The target was a glutaredoxin family protein from Gammaproteobacteria.

Target sequence: MAAAALQLFSRRGCHLCEDFERALQAWLEVHAPGLALEVIDIDGDEDLRKRYNADVPLLMLGDRLVLQYFFESDRMAQVVRQHV

Starting antibody Fv, numbered sequentially along each chain: VH: EVQLQESGPSLVKPSQTLSLTCSVTGDSITRKLWSWIRKFPGNKLEYMGYIHDEDNIYYHPSLKSRISITRDTSKNQYYLQLNSVTTEDTATYYCARDLGDYWGQGTSVTVSS VL: DIVLTQSPATLSVTPGDSVSLSCRASQSVDGNLHWYQQKSHESPRLLIKYTDERASGIPSRFSGSGSGTDFTLSINSVETEDFGMYFCQQLYSSPSTFGGGTKLEIK

Folding the sequences together gives this model.
């Protein structure tokens, strides 16, 4: 019933993370405008920093890993379609 | 059609620097992740690192002190430099895009006196 | 480092058989696990990404499943062009690592 939120684990100053977020937001505006995105700065939480460190960007939908490091529109479409 | 092609020496002496080139056609190296992967005798694969741009380069920790990955966007090429090689660096070297949706043919490099 | 253990090391089959190849991780890779095929004298080819998503152009007889630490590549009705090496790779935690491979060979 409630729409699941996407969580993007990221770091400030990470160029790869910035490119990923830009591509993700553009895709969502066109293909899933009602799906919420929460961007989480892992440096704001010691446990997240320890857990994820250099292994960002990381996109989760609930407990499901969707994408890591680089954005893929085909994978996004598949996961979003399956989740609805 | 995206194609990747490795080039460089097939024989390198111990303590020298291994230098390889990956030439890319059909896509621009200014986008995506461009990797070096090597396959040792015995079918063991090692992910050596990637370049996204000059500010986003990754190196395997065991290689970090002697590896360099660079690019020349005007030639649409990226490069591997591995310093102070030993016989344990004997392998087939591959360049690859992203997850390996495209790979080069591989180049065999032997490190021997 | 996350160690990926593939089993069996060699799998001998007759074309038409269905097979399963195992990849076990030393710790959870949260589904960021990919499968590659490498035939003799060829470069690796991406088969399955993110546990169960077939890469573009890969026949439907290939499928992936698993979660956490236990992953499986399944080939329904093996064809003669399927013989070769199969590797798994995790991209969840640096450094990225590969399994030791499974050789699929004709019986």

All structures described here, and all gains, losses and neutral effects, were computed rather than measured.

The first trial combined heavy-chain p.Tyr50Arg and p.His52Arg in CDR-H2, and predicted binding was greatly reduced. Heavy-chain His52 had rested against target Leu16 and hydrogen-bonded to target Asp19, while Tyr50 only grazed that leucine. The variant could not be placed reliably on the target, so no new contacts could be read. Neighbouring positive charges may have suited this partly hydrophobic patch poorly, but neither substitution could be blamed individually. The starting design remained the template, the best design so far and the basis for the next trial.

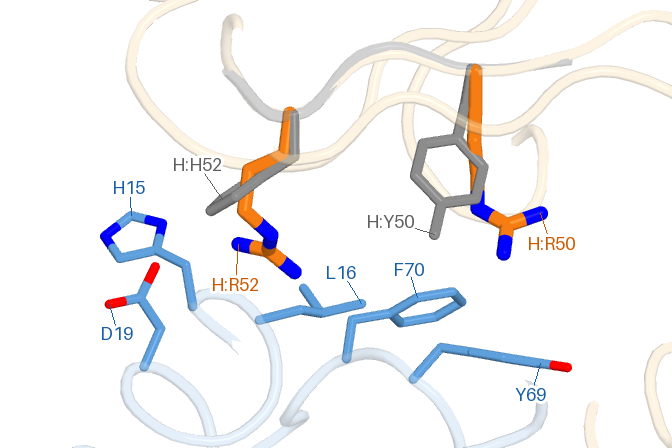
Heavy-chain p.Tyr50Arg and p.His52Arg laid onto the earlier pose near target His15, Leu16 and Asp19, with old side chains gray, new ones orange and target residues blue. Dashes in these pictures mark polar contacts in a single prediction; the text goes by what most predictions agree on, which may be fewer bonds.

With heavy-chain p.Leu99Arg (CDR-H3) and light-chain p.Glu53Leu (CDR-L2), the design came out ahead in the prediction. Light-chain Glu53 had formed a salt bridge with target Arg75 but also lay near the like-charged target Glu72. Leucine gave up both interactions and lay against Asp74, Arg75 and Gln78 of a target helix, whose side-chain carbons offer some nonpolar surface. Heavy-chain position 99 switched its packing from target Phe70 to Tyr69.

The pose also shifted. Heavy-chain Leu33 and Tyr50 engaged target Tyr69, and light-chain Asp30 met target Arg64. Meanwhile heavy-chain His52 lost its bond to target Asp19, heavy-chain Asn56 left target His15, and light-chain Asn32 lost its bond to target Gln68. Relief of repulsion and better enclosure of Tyr69 were both plausible contributors, and the pair entered the template together.

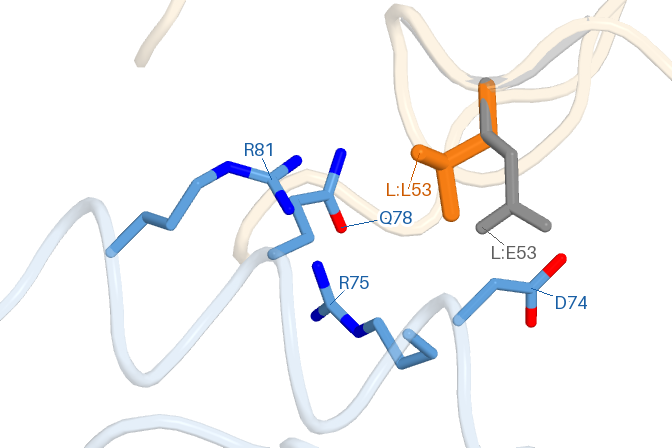
Light-chain p.Glu53Leu beside target Asp74, Arg75 and Gln78, with the old binder laid onto the new pose.

Heavy-chain p.Lys32Arg (CDR-H1) with light-chain p.Gly31Glu (CDR-L1) left predicted binding essentially unchanged. The arginine, like the lysine, only brushed target Phe70. The glutamate formed salt bridges with target Arg64 and Arg75 where glycine had made little contact, and heavy-chain His52 gained a hydrogen bond to target His15. However, the backbone of light-chain Asp30 lost its bond to Arg75, which may have offset these gains. Neither substitution was kept.

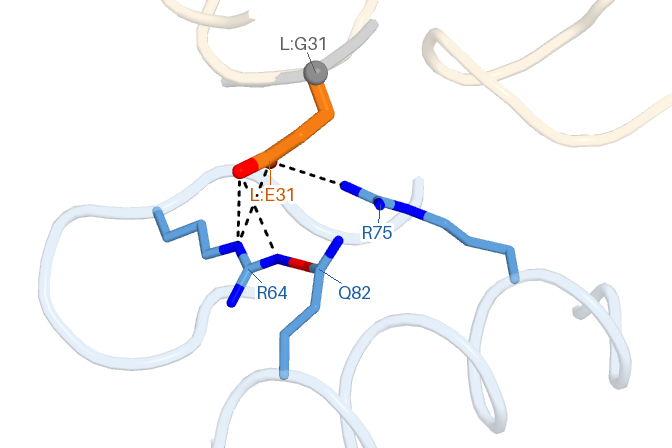
Light-chain p.Gly31Glu with target Arg64 and Arg75.

Light-chain p.Asp30Glu, alone in CDR-L1, gave a poorer predicted binder. The aspartate had lain against target Arg64, hydrogen-bonded to the backbone of Leu65 in a target strand, and bonded through its own backbone to target Arg75. Glutamate kept only faint contact with these residues. Since the charge was the same, the extra methylene probably spoiled a fit that depended on length. Aspartate was retained.

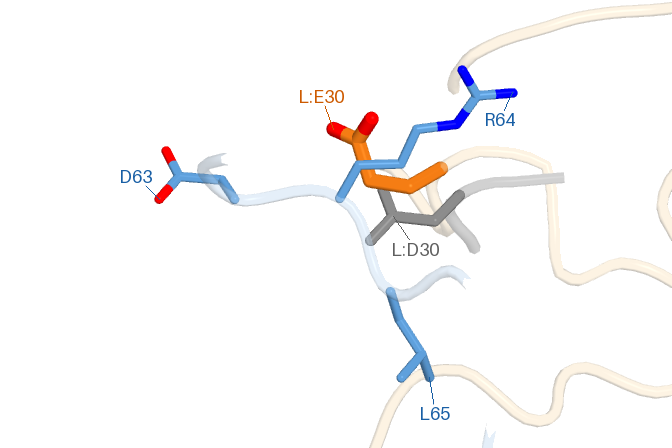
Light-chain p.Asp30Glu near target Asp63, Arg64 and Leu65.

The predicted effect of light-chain p.Gly31Asp was approximately neutral. Like glutamate before it, the aspartate paired with target Arg64 and Arg75, but light-chain Asp30 lost its packing on the former and its hydrogen bonds to target Leu65 and Arg75. The adjacent acids seemed to compete for one basic patch, exchanging contacts without net benefit. The template kept its glycine.

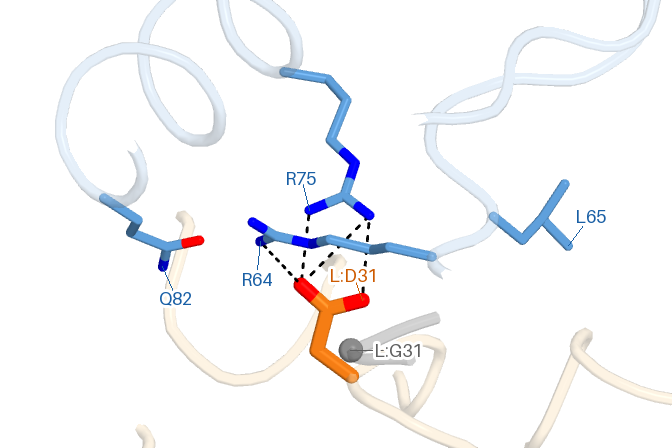
Light-chain p.Gly31Asp with target Arg64, Leu65 and Arg75.

The next trial paired heavy-chain p.Asp98Tyr (CDR-H3) with light-chain p.Asp30Glu, and came out behind in the prediction. The tyrosine packed against target Phe70, which aspartate had hardly reached, and heavy-chain Lys32 joined it there. Heavy-chain Arg99 traded target Tyr69 for a salt bridge with target Glu72. Light-chain Glu30 again made only marginal contacts, and light-chain Asn32 lost its bond to the backbone of target Leu65. Any benefit of the new ring was apparently too small to compensate, and the pair was discarded.

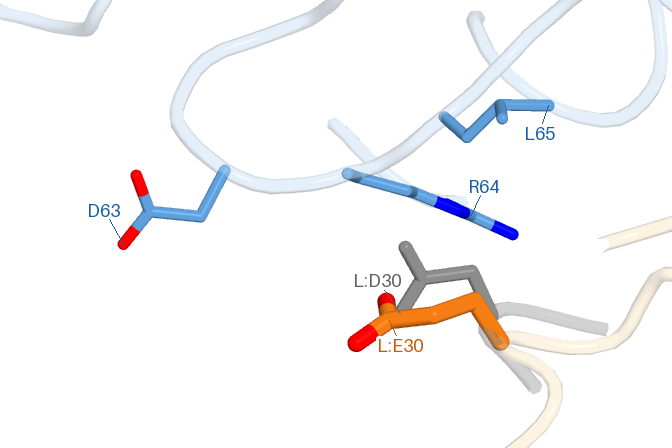
Light-chain p.Asp30Glu beside target Asp63, Arg64 and Leu65.

Light-chain p.Gly31Lys with p.Leu53Ile had a strongly negative predicted effect and was not adopted. No dependable pose emerged, leaving only the template's contacts as a guide. Lysine would have brought positive charge close to target Arg75, and isoleucine, which branches nearer the backbone, might not have reproduced leucine's fit against the target helix. Their contributions could not be separated.

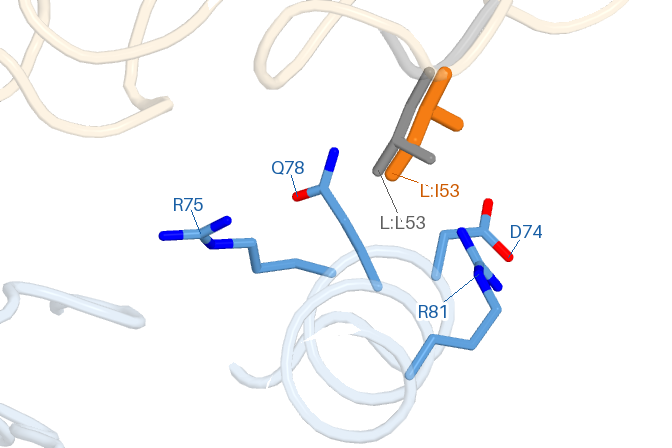
Light-chain p.Leu53Ile with target Asp74, Arg75 and Gln78.

When light-chain p.Asp30Glu was combined with p.Asn32Ile, also in CDR-L1, predicted binding was sharply reduced. This time the glutamate preserved the hydrogen bond to the backbone of target Leu65, though not the contacts with target Arg64 and Arg75. Isoleucine packed against Leu65, but its side chain could not replace asparagine's bond to that backbone. This suggested that the strand needed polar partners more than added hydrophobic contact. The template stood.

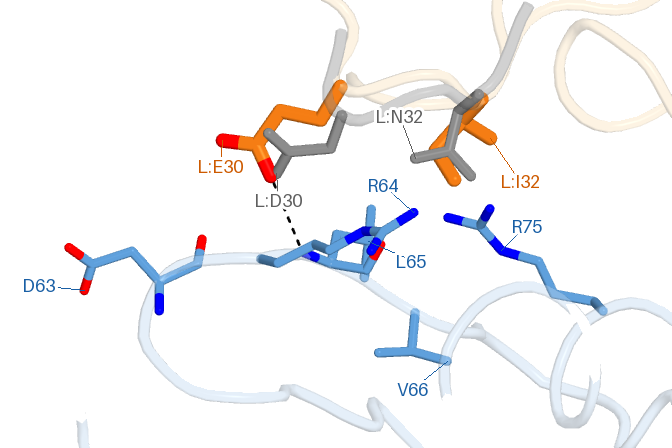
Light-chain p.Asp30Glu and p.Asn32Ile along target Arg64, Leu65 and Val66.

Heavy-chain p.Leu33Gly (CDR-H1) and p.Tyr50Trp, together with light-chain p.Tyr92Ile (CDR-L3), produced a poorer predicted binder. Glycine removed the leucine's packing against target Tyr69 and Phe70. Tryptophan covered both rings and target Leu16, but lacked the tyrosine's hydrogen bond to Tyr69. Isoleucine scarcely reached target Leu65, on which the light-chain tyrosine had rested.

Elsewhere, heavy-chain His52 and Asn56 gained contacts with target Asp19 and Leu16, respectively, and heavy-chain Arg99 left target Tyr69 for the backbone of Gln68. Light-chain Asp30 and Asn32 lost hydrogen bonds to target Arg75 and Leu65. The larger ring seemingly could not repay such widespread losses, and none of the substitutions was carried forward.

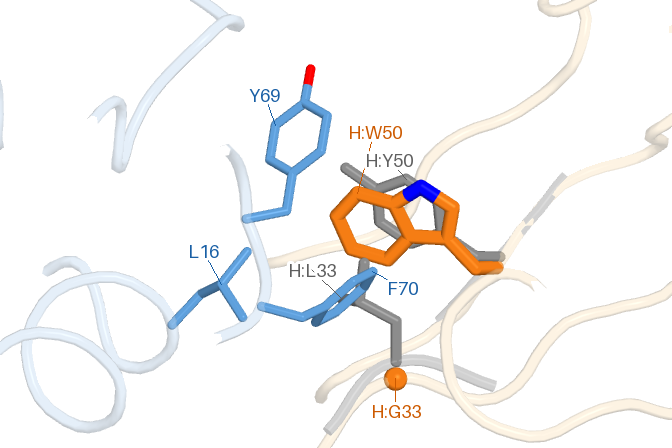
Heavy-chain p.Leu33Gly and p.Tyr50Trp by target Leu16, Tyr69 and Phe70, with the old binder laid onto the new pose.

A variant carrying heavy-chain p.Leu33Ile, light-chain p.Asp30Glu and light-chain p.Tyr50Leu (CDR-L2) fell far behind in the prediction and was set aside. Light-chain Tyr50 had packed against target Glu72 and Arg75, hydrogen-bonded to the glutamate, and bonded through its backbone to target Gln78. Leucine offered neither the ring nor the hydroxyl. With no reliable pose, that loss could not be distinguished from the already unfavorable Glu30 or from reshaping the heavy-chain contact with target Tyr69 and Phe70.

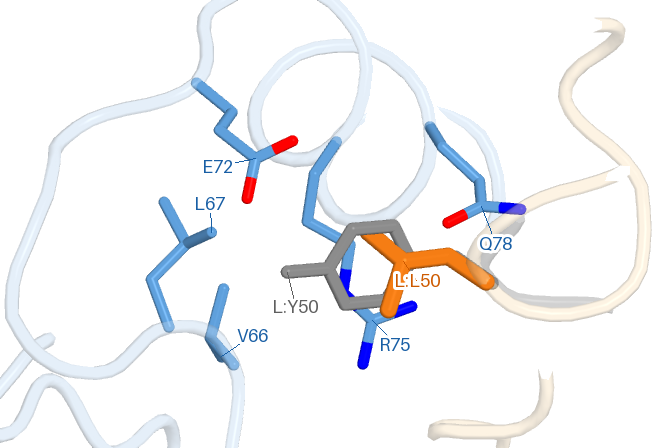
Light-chain p.Tyr50Leu laid onto the earlier pose near target Glu72, Arg75 and Gln78.

Predicted binding was improved by heavy-chain p.Asn56Tyr in CDR-H2. The asparagine had no persistent contact in the template. Tyrosine packed against target Leu16 and Val56 and hydrogen-bonded to the valine's backbone. A long aromatic side chain with a polar tip evidently suited this spot, where hydrophobic side chains adjoined an accessible loop backbone. The gain belonged to this substitution alone, and the variant became the template.

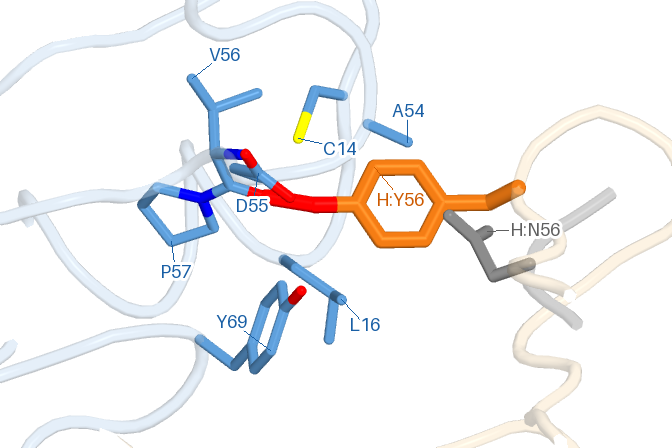
Heavy-chain p.Asn56Tyr with target Leu16, Val56 and Pro57.

Light-chain p.Tyr50Asn yielded a much poorer predicted binder, for which no pose could be trusted. In the template, the tyrosine contacted target Leu67, Glu72 and Arg75 and maintained its hydrogen bonds to Glu72 and Gln78. Asparagine was polar but probably too small to span this surface. As a lone substitution, it gave direct evidence of how much the prediction relied on the tyrosine, which was retained.

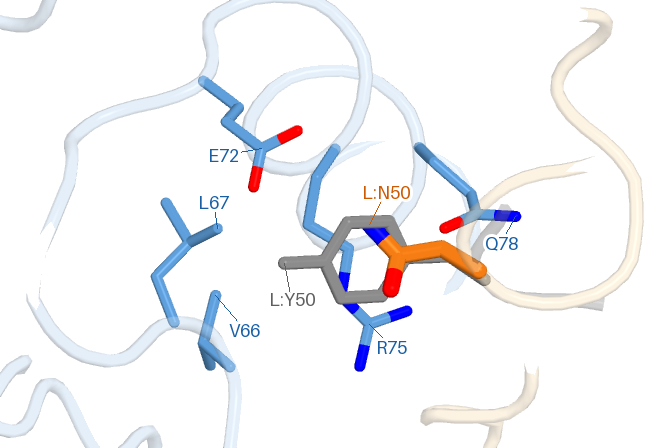
Light-chain p.Tyr50Asn laid onto the earlier pose among target Leu67, Glu72, Arg75 and Gln78.

The predicted effect of heavy-chain p.His52Arg and p.Asp55Glu (CDR-H2) with light-chain p.Pro95Thr (CDR-L3) was positive. Arginine kept histidine's packing against target Leu16 and extended to the backbone of target Ala54 and Val56, where its guanidinium could donate hydrogen bonds. Heavy-chain Tyr56 gave up its own bond to Val56, while light-chain Ser94 gained one to target Asp55.

The other substituted positions had no stable target contact before or after. Arginine was thus the most visible explanation, although indirect effects on loop shape remained possible. Its different fate in the first trial might have reflected the accompanying p.Tyr50Arg or the earlier template. All three substitutions were carried forward.

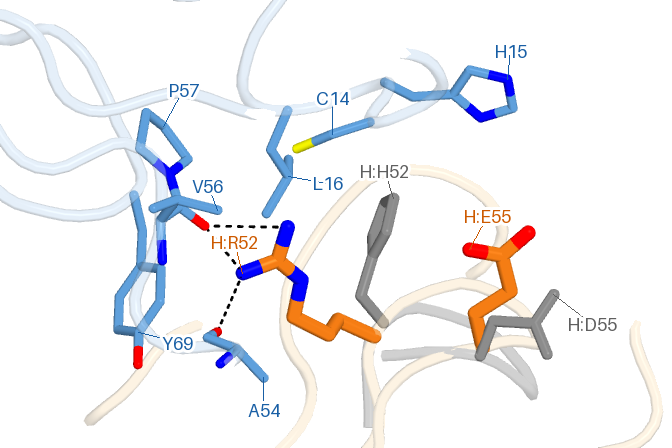
Heavy-chain p.His52Arg and p.Asp55Glu near target Leu16, Ala54 and Val56.

Heavy-chain p.Leu33Ser with light-chain p.Tyr50Arg and p.Asp52Glu (CDR-L2) greatly reduced predicted binding, and the template was left as it was. The complex could not be modelled with confidence. Serine presumably covered less of target Tyr69 and Phe70, arginine placed a positive charge near target Arg75, and glutamate lengthened a residue that had hydrogen-bonded to target Gln78. Any of these could have contributed.

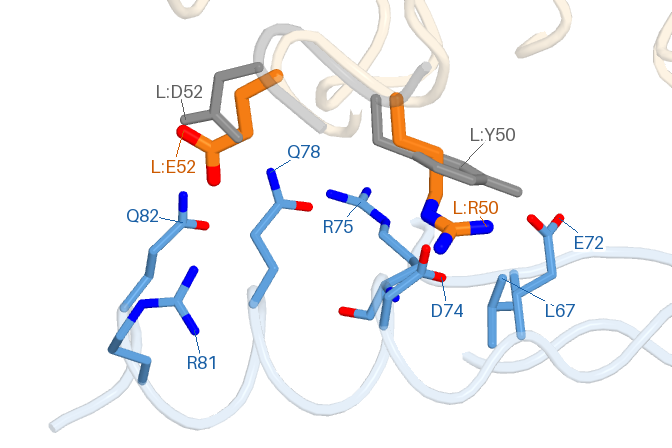
Light-chain p.Tyr50Arg and p.Asp52Glu laid onto the earlier pose near target Glu72, Arg75 and Gln78.

Light-chain p.Gly31Leu, p.Tyr50Trp and p.Leu53Tyr together came out far behind in the prediction and were rejected. Each enlarged a residue lying near target Arg75, so crowding was a reasonable inference, though no credible pose was available to confirm it. Tryptophan also lacked the tyrosine's hydroxyl, a likely partner for target Glu72.

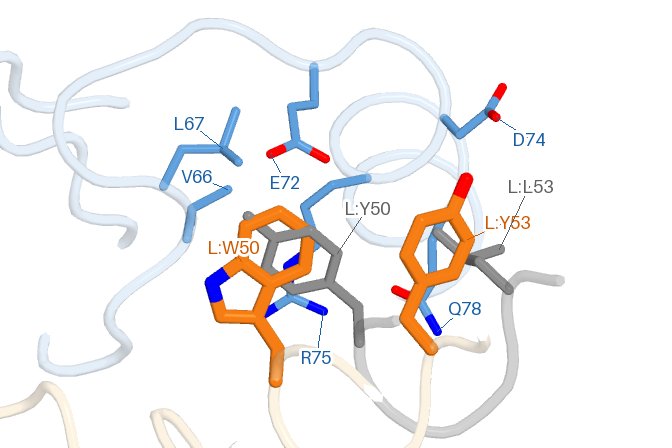
Light-chain p.Tyr50Trp and p.Leu53Tyr with target Leu67, Glu72, Asp74, Arg75 and Gln78.

Heavy-chain p.Lys32Arg with light-chain p.Arg54Leu (CDR-L2) left predicted binding about unchanged. Arginine lay against target Phe70 just as lysine did in this template, and light-chain position 54 had no lasting contact with either side chain. The similar outcome was consistent with these similar contacts, and neither substitution was kept.

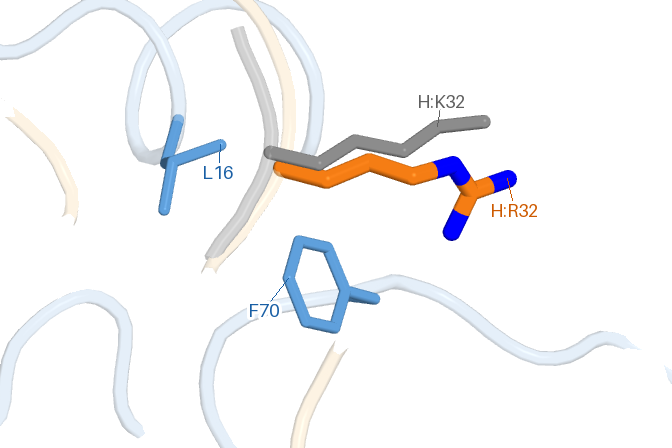
Heavy-chain p.Lys32Arg near target Leu16 and Phe70.

The best design overall therefore carried heavy-chain p.His52Arg, p.Asp55Glu, p.Asn56Tyr and p.Leu99Arg, with light-chain p.Glu53Leu and p.Pro95Thr. It was a far better predicted binder than the starting Fv, and its interface was modelled with confidence.

Final design: VH: EVQLQESGPSLVKPSQTLSLTCSVTGDSITRKLWSWIRKFPGNKLEYMGYIRDEEYIYYHPSLKSRISITRDTSKNQYYLQLNSVTTEDTATYYCARDRGDYWGQGTSVTVSS VL: DIVLTQSPATLSVTPGDSVSLSCRASQSVDGNLHWYQQKSHESPRLLIKYTDLRASGIPSRFSGSGSGTDFTLSINSVETEDFGMYFCQQLYSSTSTFGGGTKLEIK

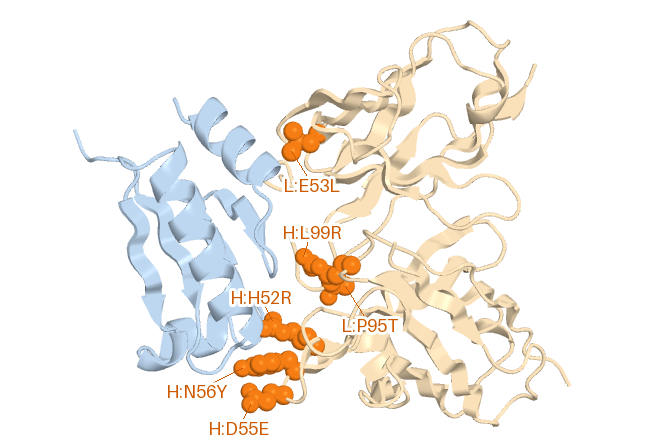
The whole final complex, with the target pale blue, the binder pale orange and side chains that differ from the start as orange spheres.

On the light-chain side, the predictions favored tyrosine at position 50, spanning target Leu67, Glu72 and Arg75; every variant replacing it fared far worse. They favored short polar residues, light-chain Asp30 and Asn32, against the backbone of target Leu65, with Tyr92 covering its side chain. The preferred design also set light-chain Leu53 and Asp52 against the target helix, and framework Lys49 in salt bridges with target Glu72 and Asp74.

On the heavy-chain side, the predictions favored enclosing target Tyr69 and Phe70 with Leu33, Tyr50 and Arg99, although these positions were only changed in combinations. They also favored long side chains with hydrogen-bonding tips, heavy-chain Tyr56 and probably Arg52, reaching toward target Leu16 and the Ala54–Val56 loop.

The changes to avoid, by these predictions, were replacing light-chain Tyr50, lengthening light-chain Asp30 and, less certainly, shrinking heavy-chain Leu33 or adding bulk or positive charge around target Arg75. Extra salt bridges from light-chain position 31 offered no predicted advantage, apparently because they displaced contacts already in place.